# Side-chain swaps in a nanobody against a SWIM-type domain-containing protein

The surface this nanobody covers is mostly helical, with leucines lying among polar and acidic side chains and loops at its edges. It belongs to a SWIM-type domain-containing protein from Eumalacostraca. Every structure and binding effect described here is predicted by computation, and none is measured.

Target sequence: MNKCPDVAAVLEGLLQVVKVEYQSSGQLSSEVLHSLHLLHGQSLLNALDLIDSKKVTKVISSSGRWVYQVTGSSGTPYVCLPNSIFCQCPAFKYAVVKRRDSVMCKHVLAAHLSTAMGTNEEKNVSDEYIMDILAHMD

Starting nanobody: QVQLQESGGGLVQPGGSLRLSCAASGTLSESYAMGWYRQAPGKERELVASIYNPDFALYAESVEGRFTISRDNVKNTLYLQMNSLKPEDTAMYYCRDYGSGSWGQGTQVTVSS

Folding the sequences together gives this model.
């Protein structure tokens, strides 16, 4: 039996609280922010900056396929997959996969938080557009 | 429609302190979020600290423990108390209101002996 809850399950619970609080008041409580900060450290600061700067876009096609595009400070759009910790960014490969220093990169965190807050920009695209993105992800 | 003006920058020796102020004019949105950014010569603008509601602040690792962000909603003013300043803190400092997306004009902080 695991000695502590799965990090994914803990994050999912916090995201549900984020959704409820933000939709009712347009703000997040200090308690939720503190919990997110304990889990994510500096990634929370950077993820909230991405959200507040409107850098998180949900790219969705008519068939219901979708990905996130999250634009970094350099203007580079990184693709994040739905329901996943995967991101195209170097921090996913290095900090998350290789060194295991982080649960997820700031881009994925931003995508999940922005979705819970209902603050995503949206872009409607063709199925071919989504398939092209997925084909070029390596 | 929100105009932001920073002040309080200047020249200071390493180990010194400064307090930056950002006065807001116009109608602030009911945004709970504001932040301080800085830009050193030849570098990209970076987030230094942000405040999300009156009592929750987040800090970049490089300044945590040395800088304190706060705001006074009666005076419509955001503050950054900077202690134990290092030459690496030399930069133009900008405040931002996330609700309106507005930036200030900046105030220069120079830390040198």
């Amino acid at each position: 039996m695991n000695k502590c809850p799965d990090v994914a399950a803990v994050l999912e619970g916090l995201l549900q609280v984020v959704k409820v609080e933000y939709q009712s008041s347009g703000q997040l409580s200090s308690e939720v922010l503190h919990s997110l900060h304990l889990l994510h450290g500096q990634s929370l600061l950077n993820a909230l900056d991405l959200i507040d700067s409107k850098k998180v876009t949900k790219v969705i096609s008519s068939s219901g396929r979708w990905v996130y595009q999250v634009t970094g400070s350099s203007g580079t759009p990184y693709v994040c997959l739905p329901n996943s910790i995967f991101c195209q960014c170097p921090a996913f490969k290095y900090a998350v996969v290789k060194r295991r220093d982080s649960v997820m990169c700031k881009h994925v965190l931003a995508a999940h938080l922005s979705t819970a807050m209902g603050t995503n920009e949206e872009k409607n695209v063709s199925d071919e557009y989504i398939m092209d993105i997925l084909a070029h992800m390596d | 429609q929100v105009q932001l003006q920073e002040s309080g920058g200047g020249l200071v020796q390493p180990g010194g302190s400064l307090r930056l102020s950002c006065a807001a004019s116009g109608t602030l949105s009911e945004s709970y979020a504001m932040g301080w950014y800085r830009q050193a010569p030849g570098k990209e603008r970076e987030l230094v600290a942000s405040i999300y509601n009156p009592d929750f602040a987040l800090y970049a690792e490089s300044v945590e423990g040395r800088f304190t962000i706060s705001r006074d909603n009666v005076k419509n003013t955001l503050y950054l108390q900077m202690n134990s300043l290092k030459p690496e803190d030399t930069a133009m400092y900008y405040c931002r209101d996330y609700g309106s997306g507005s930036w200030g004009q900046g105030t220069q902080v120079t830390v040198s002996s």

Residues are numbered sequentially along each chain, without an antibody numbering scheme. Each design makes swaps in the nanobody and is compared with its parent, the best design so far.

1. With histidine in place of Ala33, isoleucine in place of Asn53 and leucine in place of Arg96, the nanobody is expected to be a much weaker binder. In the parent, Asn53 hydrogen-bonds to the target's Ser30 and Leu28 backbone, and Arg96 to the target's Ser53. Hydrocarbon side chains cannot make such bonds, though no swap is tested alone.

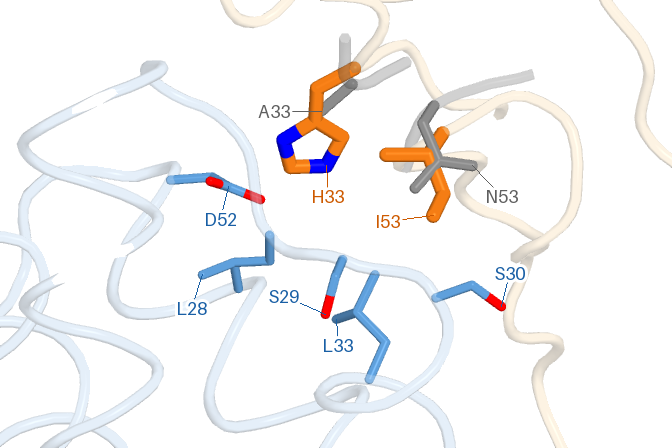
Isoleucine 53 and histidine 33 near target Leu28, Ser30 and Asp52, with old side chains gray, new ones orange and target residues blue. These views use one predicted model apiece and draw its polar contacts as dashes; some don't hold up in repeat predictions, and the text doesn't count them.

2. Arginine in place of Tyr32, methionine in place of Asn53 and aspartate in place of Tyr98 give what is expected to be a far weaker binder. No reliable complex emerges. Methionine gives up the amide of Asn53, and aspartate may be repelled by the target's Asp52, against which Tyr98 rests.

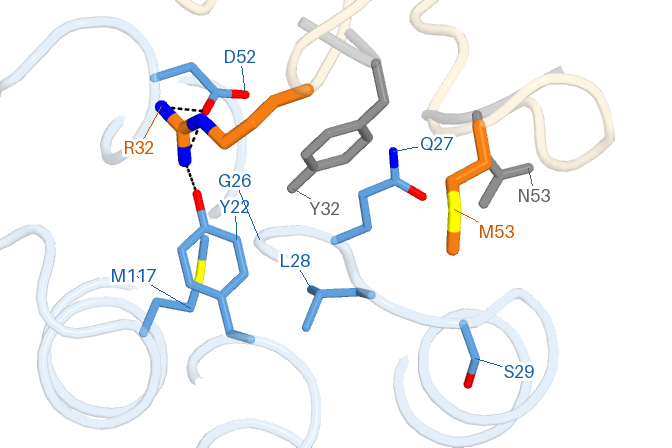
Arginine 32 and methionine 53 near target Tyr22, Gln27 and Leu28.

3. Tryptophan in place of Phe56 is expected to make a much weaker binder. Phe56, in CDR2, lies against the target's Leu33 and His34. The larger ring finds no dependable fit, suggesting that space here is limited.

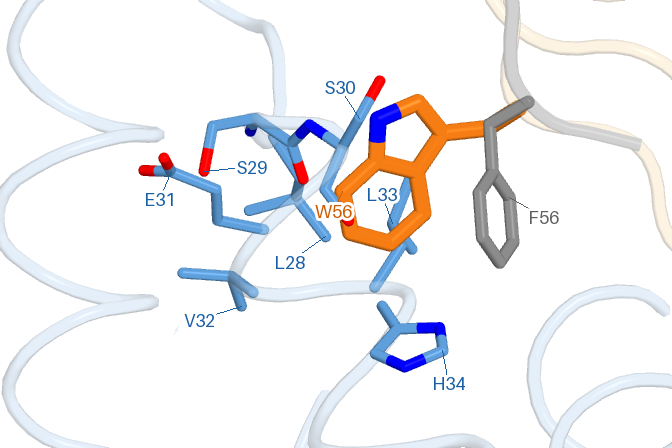
Tryptophan 56, overlaid on the parent's pose, beside target Leu33 and His34.

4. This design has tryptophan in place of Tyr32, serine in place of Asp55 and phenylalanine in place of Leu58, and is expected to be a far weaker binder. Tyr32 and Asp55 only graze the target, whereas Leu58 nestles against target His37, Leu44 and Leu45. Crowding there is a plausible cause, but the swaps cannot be separated.

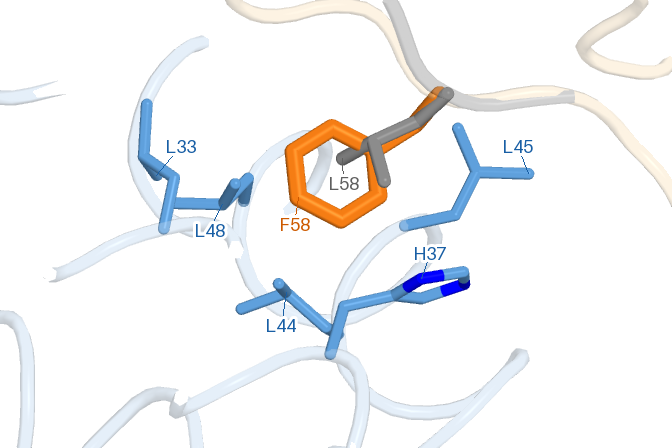
Phenylalanine 58, overlaid on the parent's pose, near target His37, Leu44 and Leu45.

5. With glycine in place of Tyr52, a much weaker binder is expected. The tyrosine covers the target's Leu48 and hydrogen-bonds to its Asp52. Glycine offers neither ring nor hydroxyl, and may also loosen CDR2.

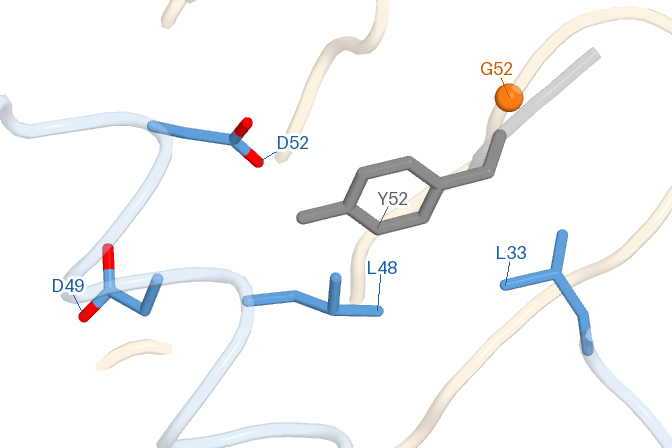
Glycine 52, overlaid on the parent's pose, near target Leu48 and Asp52.

6. Proline in place of Leu58 yields a design expected to be a far weaker binder. Proline probably cannot reach across the target's His37, Leu44 and Leu45 as leucine does, and it may distort the backbone beside the nanobody's Tyr59, which bonds to target Gln42.

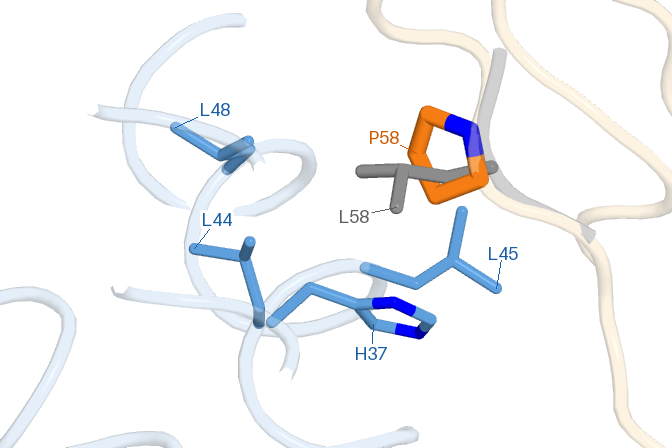
Proline 58, overlaid on the parent's pose, near target His37, Leu44 and Leu45.

7. Carrying glutamine in place of Asp55, the nanobody is expected to be a much weaker binder. Its placement on the target becomes uncertain. Asp55 merely brushes the target's Ser30, so the contacts do not explain so large an effect.

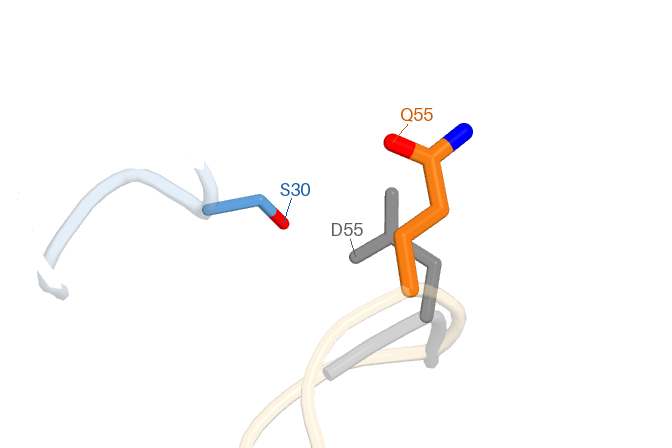
Glutamine 55, overlaid on the parent's pose, near target Ser30.

8. With glutamate in place of Pro54, the design is expected to be a stronger binder, and it becomes the parent. Neither residue touches the target consistently, so the gain may be indirect. Removing proline's backbone constraint could let CDR2 settle differently.

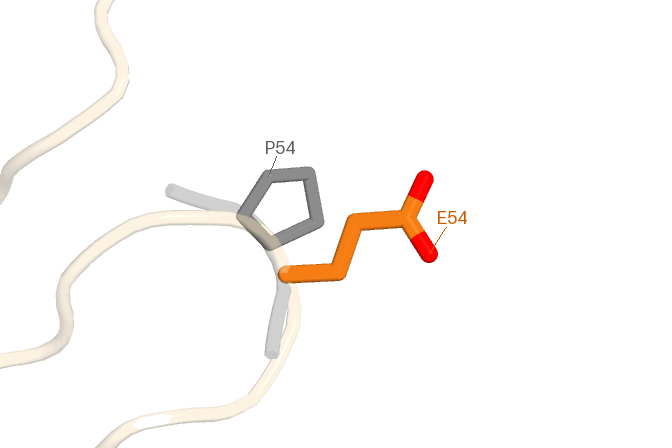
Glutamate in place of Pro54, with no target residue close enough to draw.

9. Phenylalanine in place of Ser50, isoleucine in place of Tyr52 and arginine in place of Tyr59 are together expected to make a far weaker binder. Tyr52 now lies against target Leu33 as well as Leu48, and isoleucine lacks its broad ring and hydroxyl. Phenylalanine may also crowd target Leu45, which Ser50 just reaches.

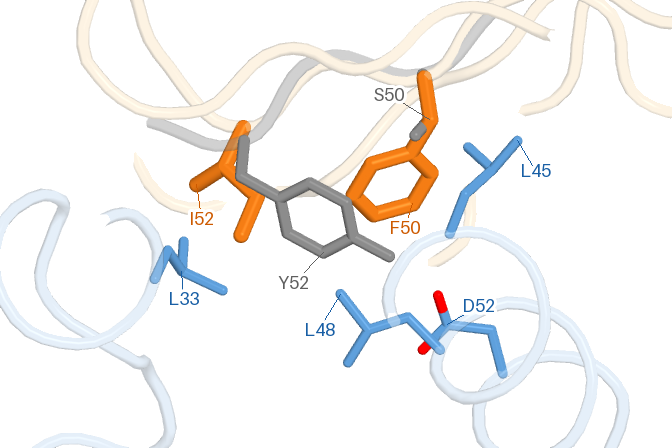
Isoleucine 52 and phenylalanine 50, overlaid on the parent's pose, near target Leu33, Leu45 and Leu48.

10. With arginine in place of Tyr52, proline in place of Asn53 and isoleucine in place of Ala57, a much weaker binder is expected. Arginine would bring charge against the target's Leu33 and Leu48, while proline cannot keep the hydrogen bonds of Asn53. Either could contribute, as could the added bulk at position 57.

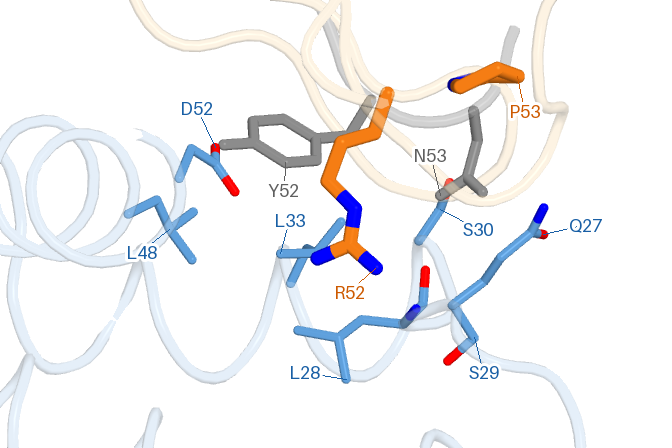
Arginine 52 and proline 53, overlaid on the parent's pose, near target Leu28, Ser30 and Leu48.

11. Serine in place of Asn53 is expected to give a far weaker binder. In this parent, asparagine bridges the target's Leu28 backbone and Ser30. The shorter serine may be unable to span that gap, and no convincing complex forms.

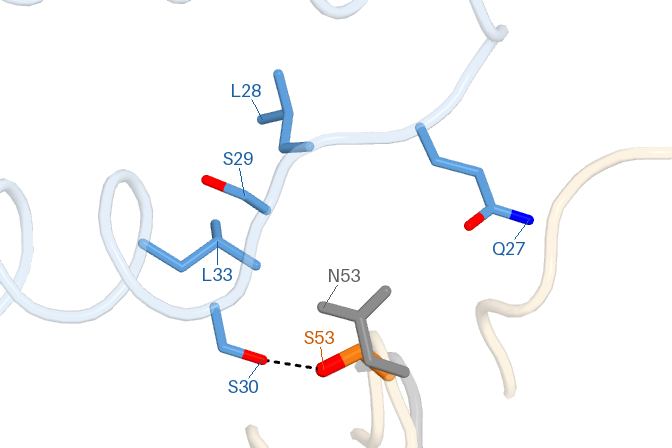
Serine 53 near target Leu28 and Ser30.

12. The design with glycine in place of Glu30, tryptophan in place of Tyr32 and serine in place of Tyr98 is expected to be a stronger binder, and all these swaps are carried forward. In CDR1, position 30 makes no lasting contact, while tryptophan extends tyrosine's packing on target Gln27 to Leu28. Ser98, in CDR3, largely withdraws from target Asp52, and the nanobody's Arg96 trades its bond to target Ser53 for a salt bridge with that aspartate. The nanobody's Tyr52 loses its bond to the same aspartate, and its Asp55 gains one to target Ser30. The credit belongs to the set.

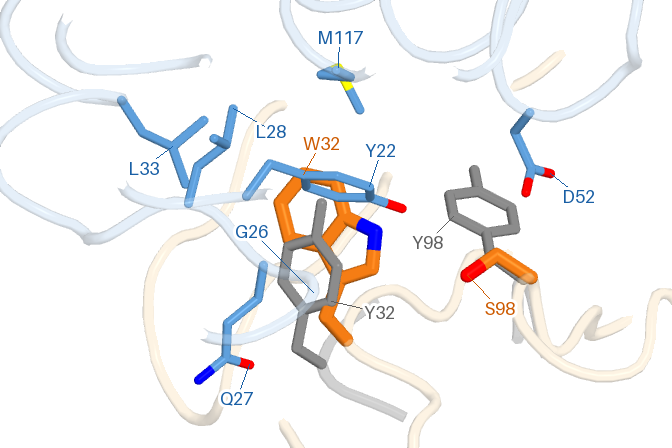
Tryptophan 32 and serine 98 near target Gln27, Leu28 and Asp52.

13. With asparagine in place of Asp55, the nanobody is expected to be about as strong a binder as the parent, which is retained. The hydrogen bond to the target's Ser30 fades to a slight touch, suggesting that this bond contributes little.

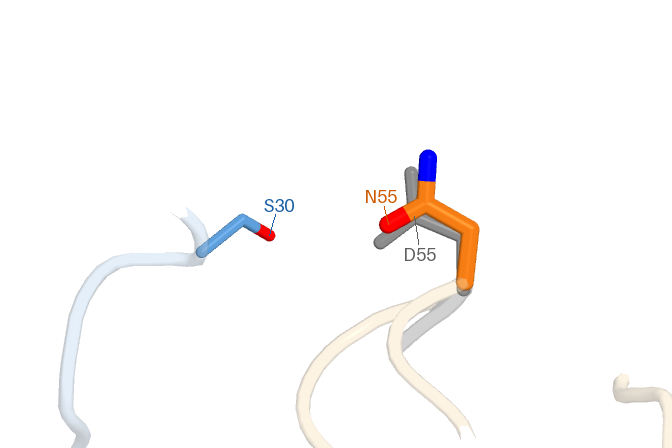
Asparagine 55 near target Ser30.

14. Serine in place of Asn53, made on the current parent, is expected to give a stronger binder and is kept. It preserves the bond to the target's Leu28 backbone and adds contact with Gln27. The backbone of the nanobody's Ser31 now bonds to target Gln27, and Trp32 reaches target Ile51 and Asp52, although Asp55 loses its bond. Unlike in design 11, Asn53 has no bond to target Ser30 to surrender, and the smaller serine may let Trp32 settle closer.

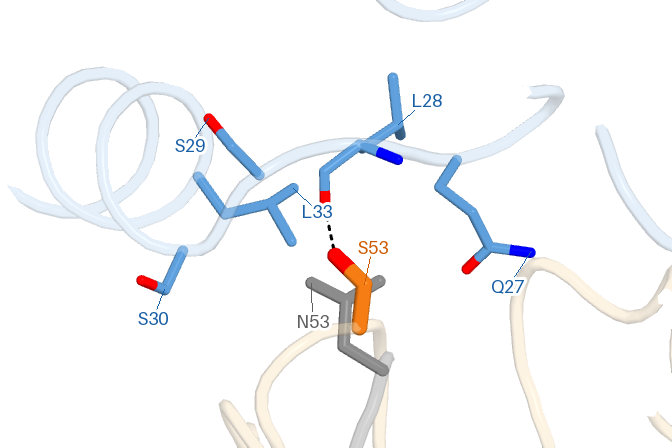
Serine 53 near target Gln27, Leu28 and Ser30.

15. Aspartate in place of Leu58 is expected to make a much weaker binder. A charged group against the target's Leu44 and Leu45 would probably shed water without recovering leucine's hydrophobic contact.

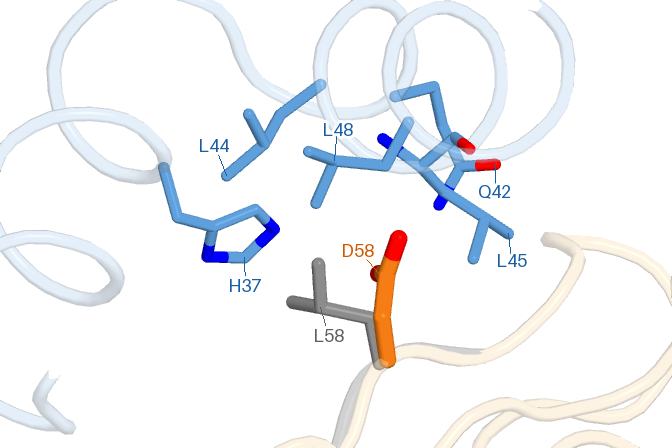
Aspartate 58, overlaid on the parent's pose, near target His37, Leu44 and Leu45.

16. With threonine in place of Ser31, leucine in place of Phe56 and tyrosine in place of Leu58, a far weaker binder is expected. Ser31 bonds through its backbone, which threonine shares. Likelier causes are the loss of the ring against target Ser30, Leu33 and His34, or excess bulk at position 58.

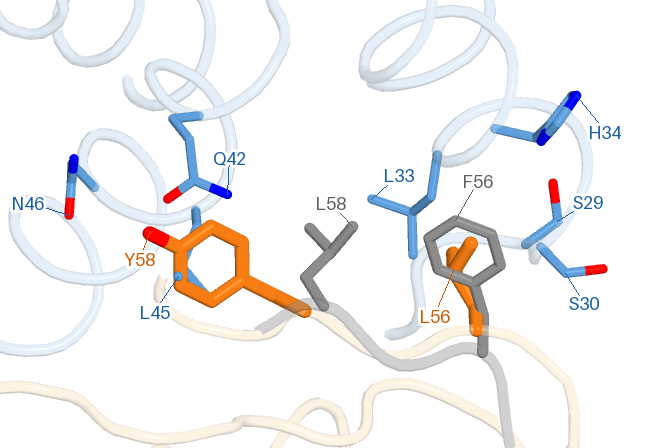
Leucine 56 and tyrosine 58, overlaid on the parent's pose, near target Leu33, His34 and Leu45.

Design 14 is the best overall and is expected to be a much stronger binder than the starting nanobody. It carries Gly30, Trp32, Ser53, Glu54 and Ser98. In its confidently modelled complex, Glu54 now hydrogen-bonds to the target's Ser30.

Final nanobody: QVQLQESGGGLVQPGGSLRLSCAASGTLSGSWAMGWYRQAPGKERELVASIYSEDFALYAESVEGRFTISRDNVKNTLYLQMNSLKPEDTAMYYCRDSGSGSWGQGTQVTVSS

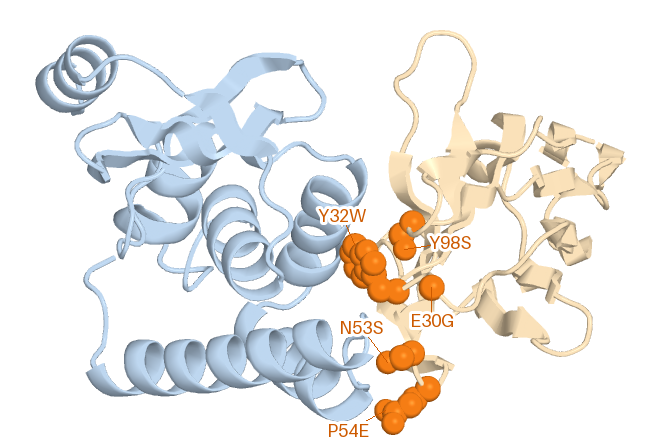
The final complex, with the target pale blue, the nanobody pale orange and side chains that differ from the start as orange spheres.

The predictions favor a closely fitted hydrophobic center in CDR2: Tyr52 over target Leu33 and Leu48, Phe56 against target Leu33 and His34, and Leu58 against target His37, Leu44 and Leu45. Beside it, the favored combination spreads Trp32 across target Tyr22, Gln27, Leu28, Leu48, Ile51, Asp52 and Met117, and pairs the positive Arg96 with target Asp52, with a small residue at position 98. Framework residues Tyr37, Glu44, Leu47 and Glu61 also meet the target, but are never varied.

At the polar edge, the predictions favor glutamate over proline at position 54, aspartate or asparagine at 55, and a hydrogen-bonding side chain at 53, where serine helps only after the swaps of design 12. They argue against glutamine at 55, glycine at 52, a larger ring at 56, and proline, aspartate or probably an aromatic ring at 58.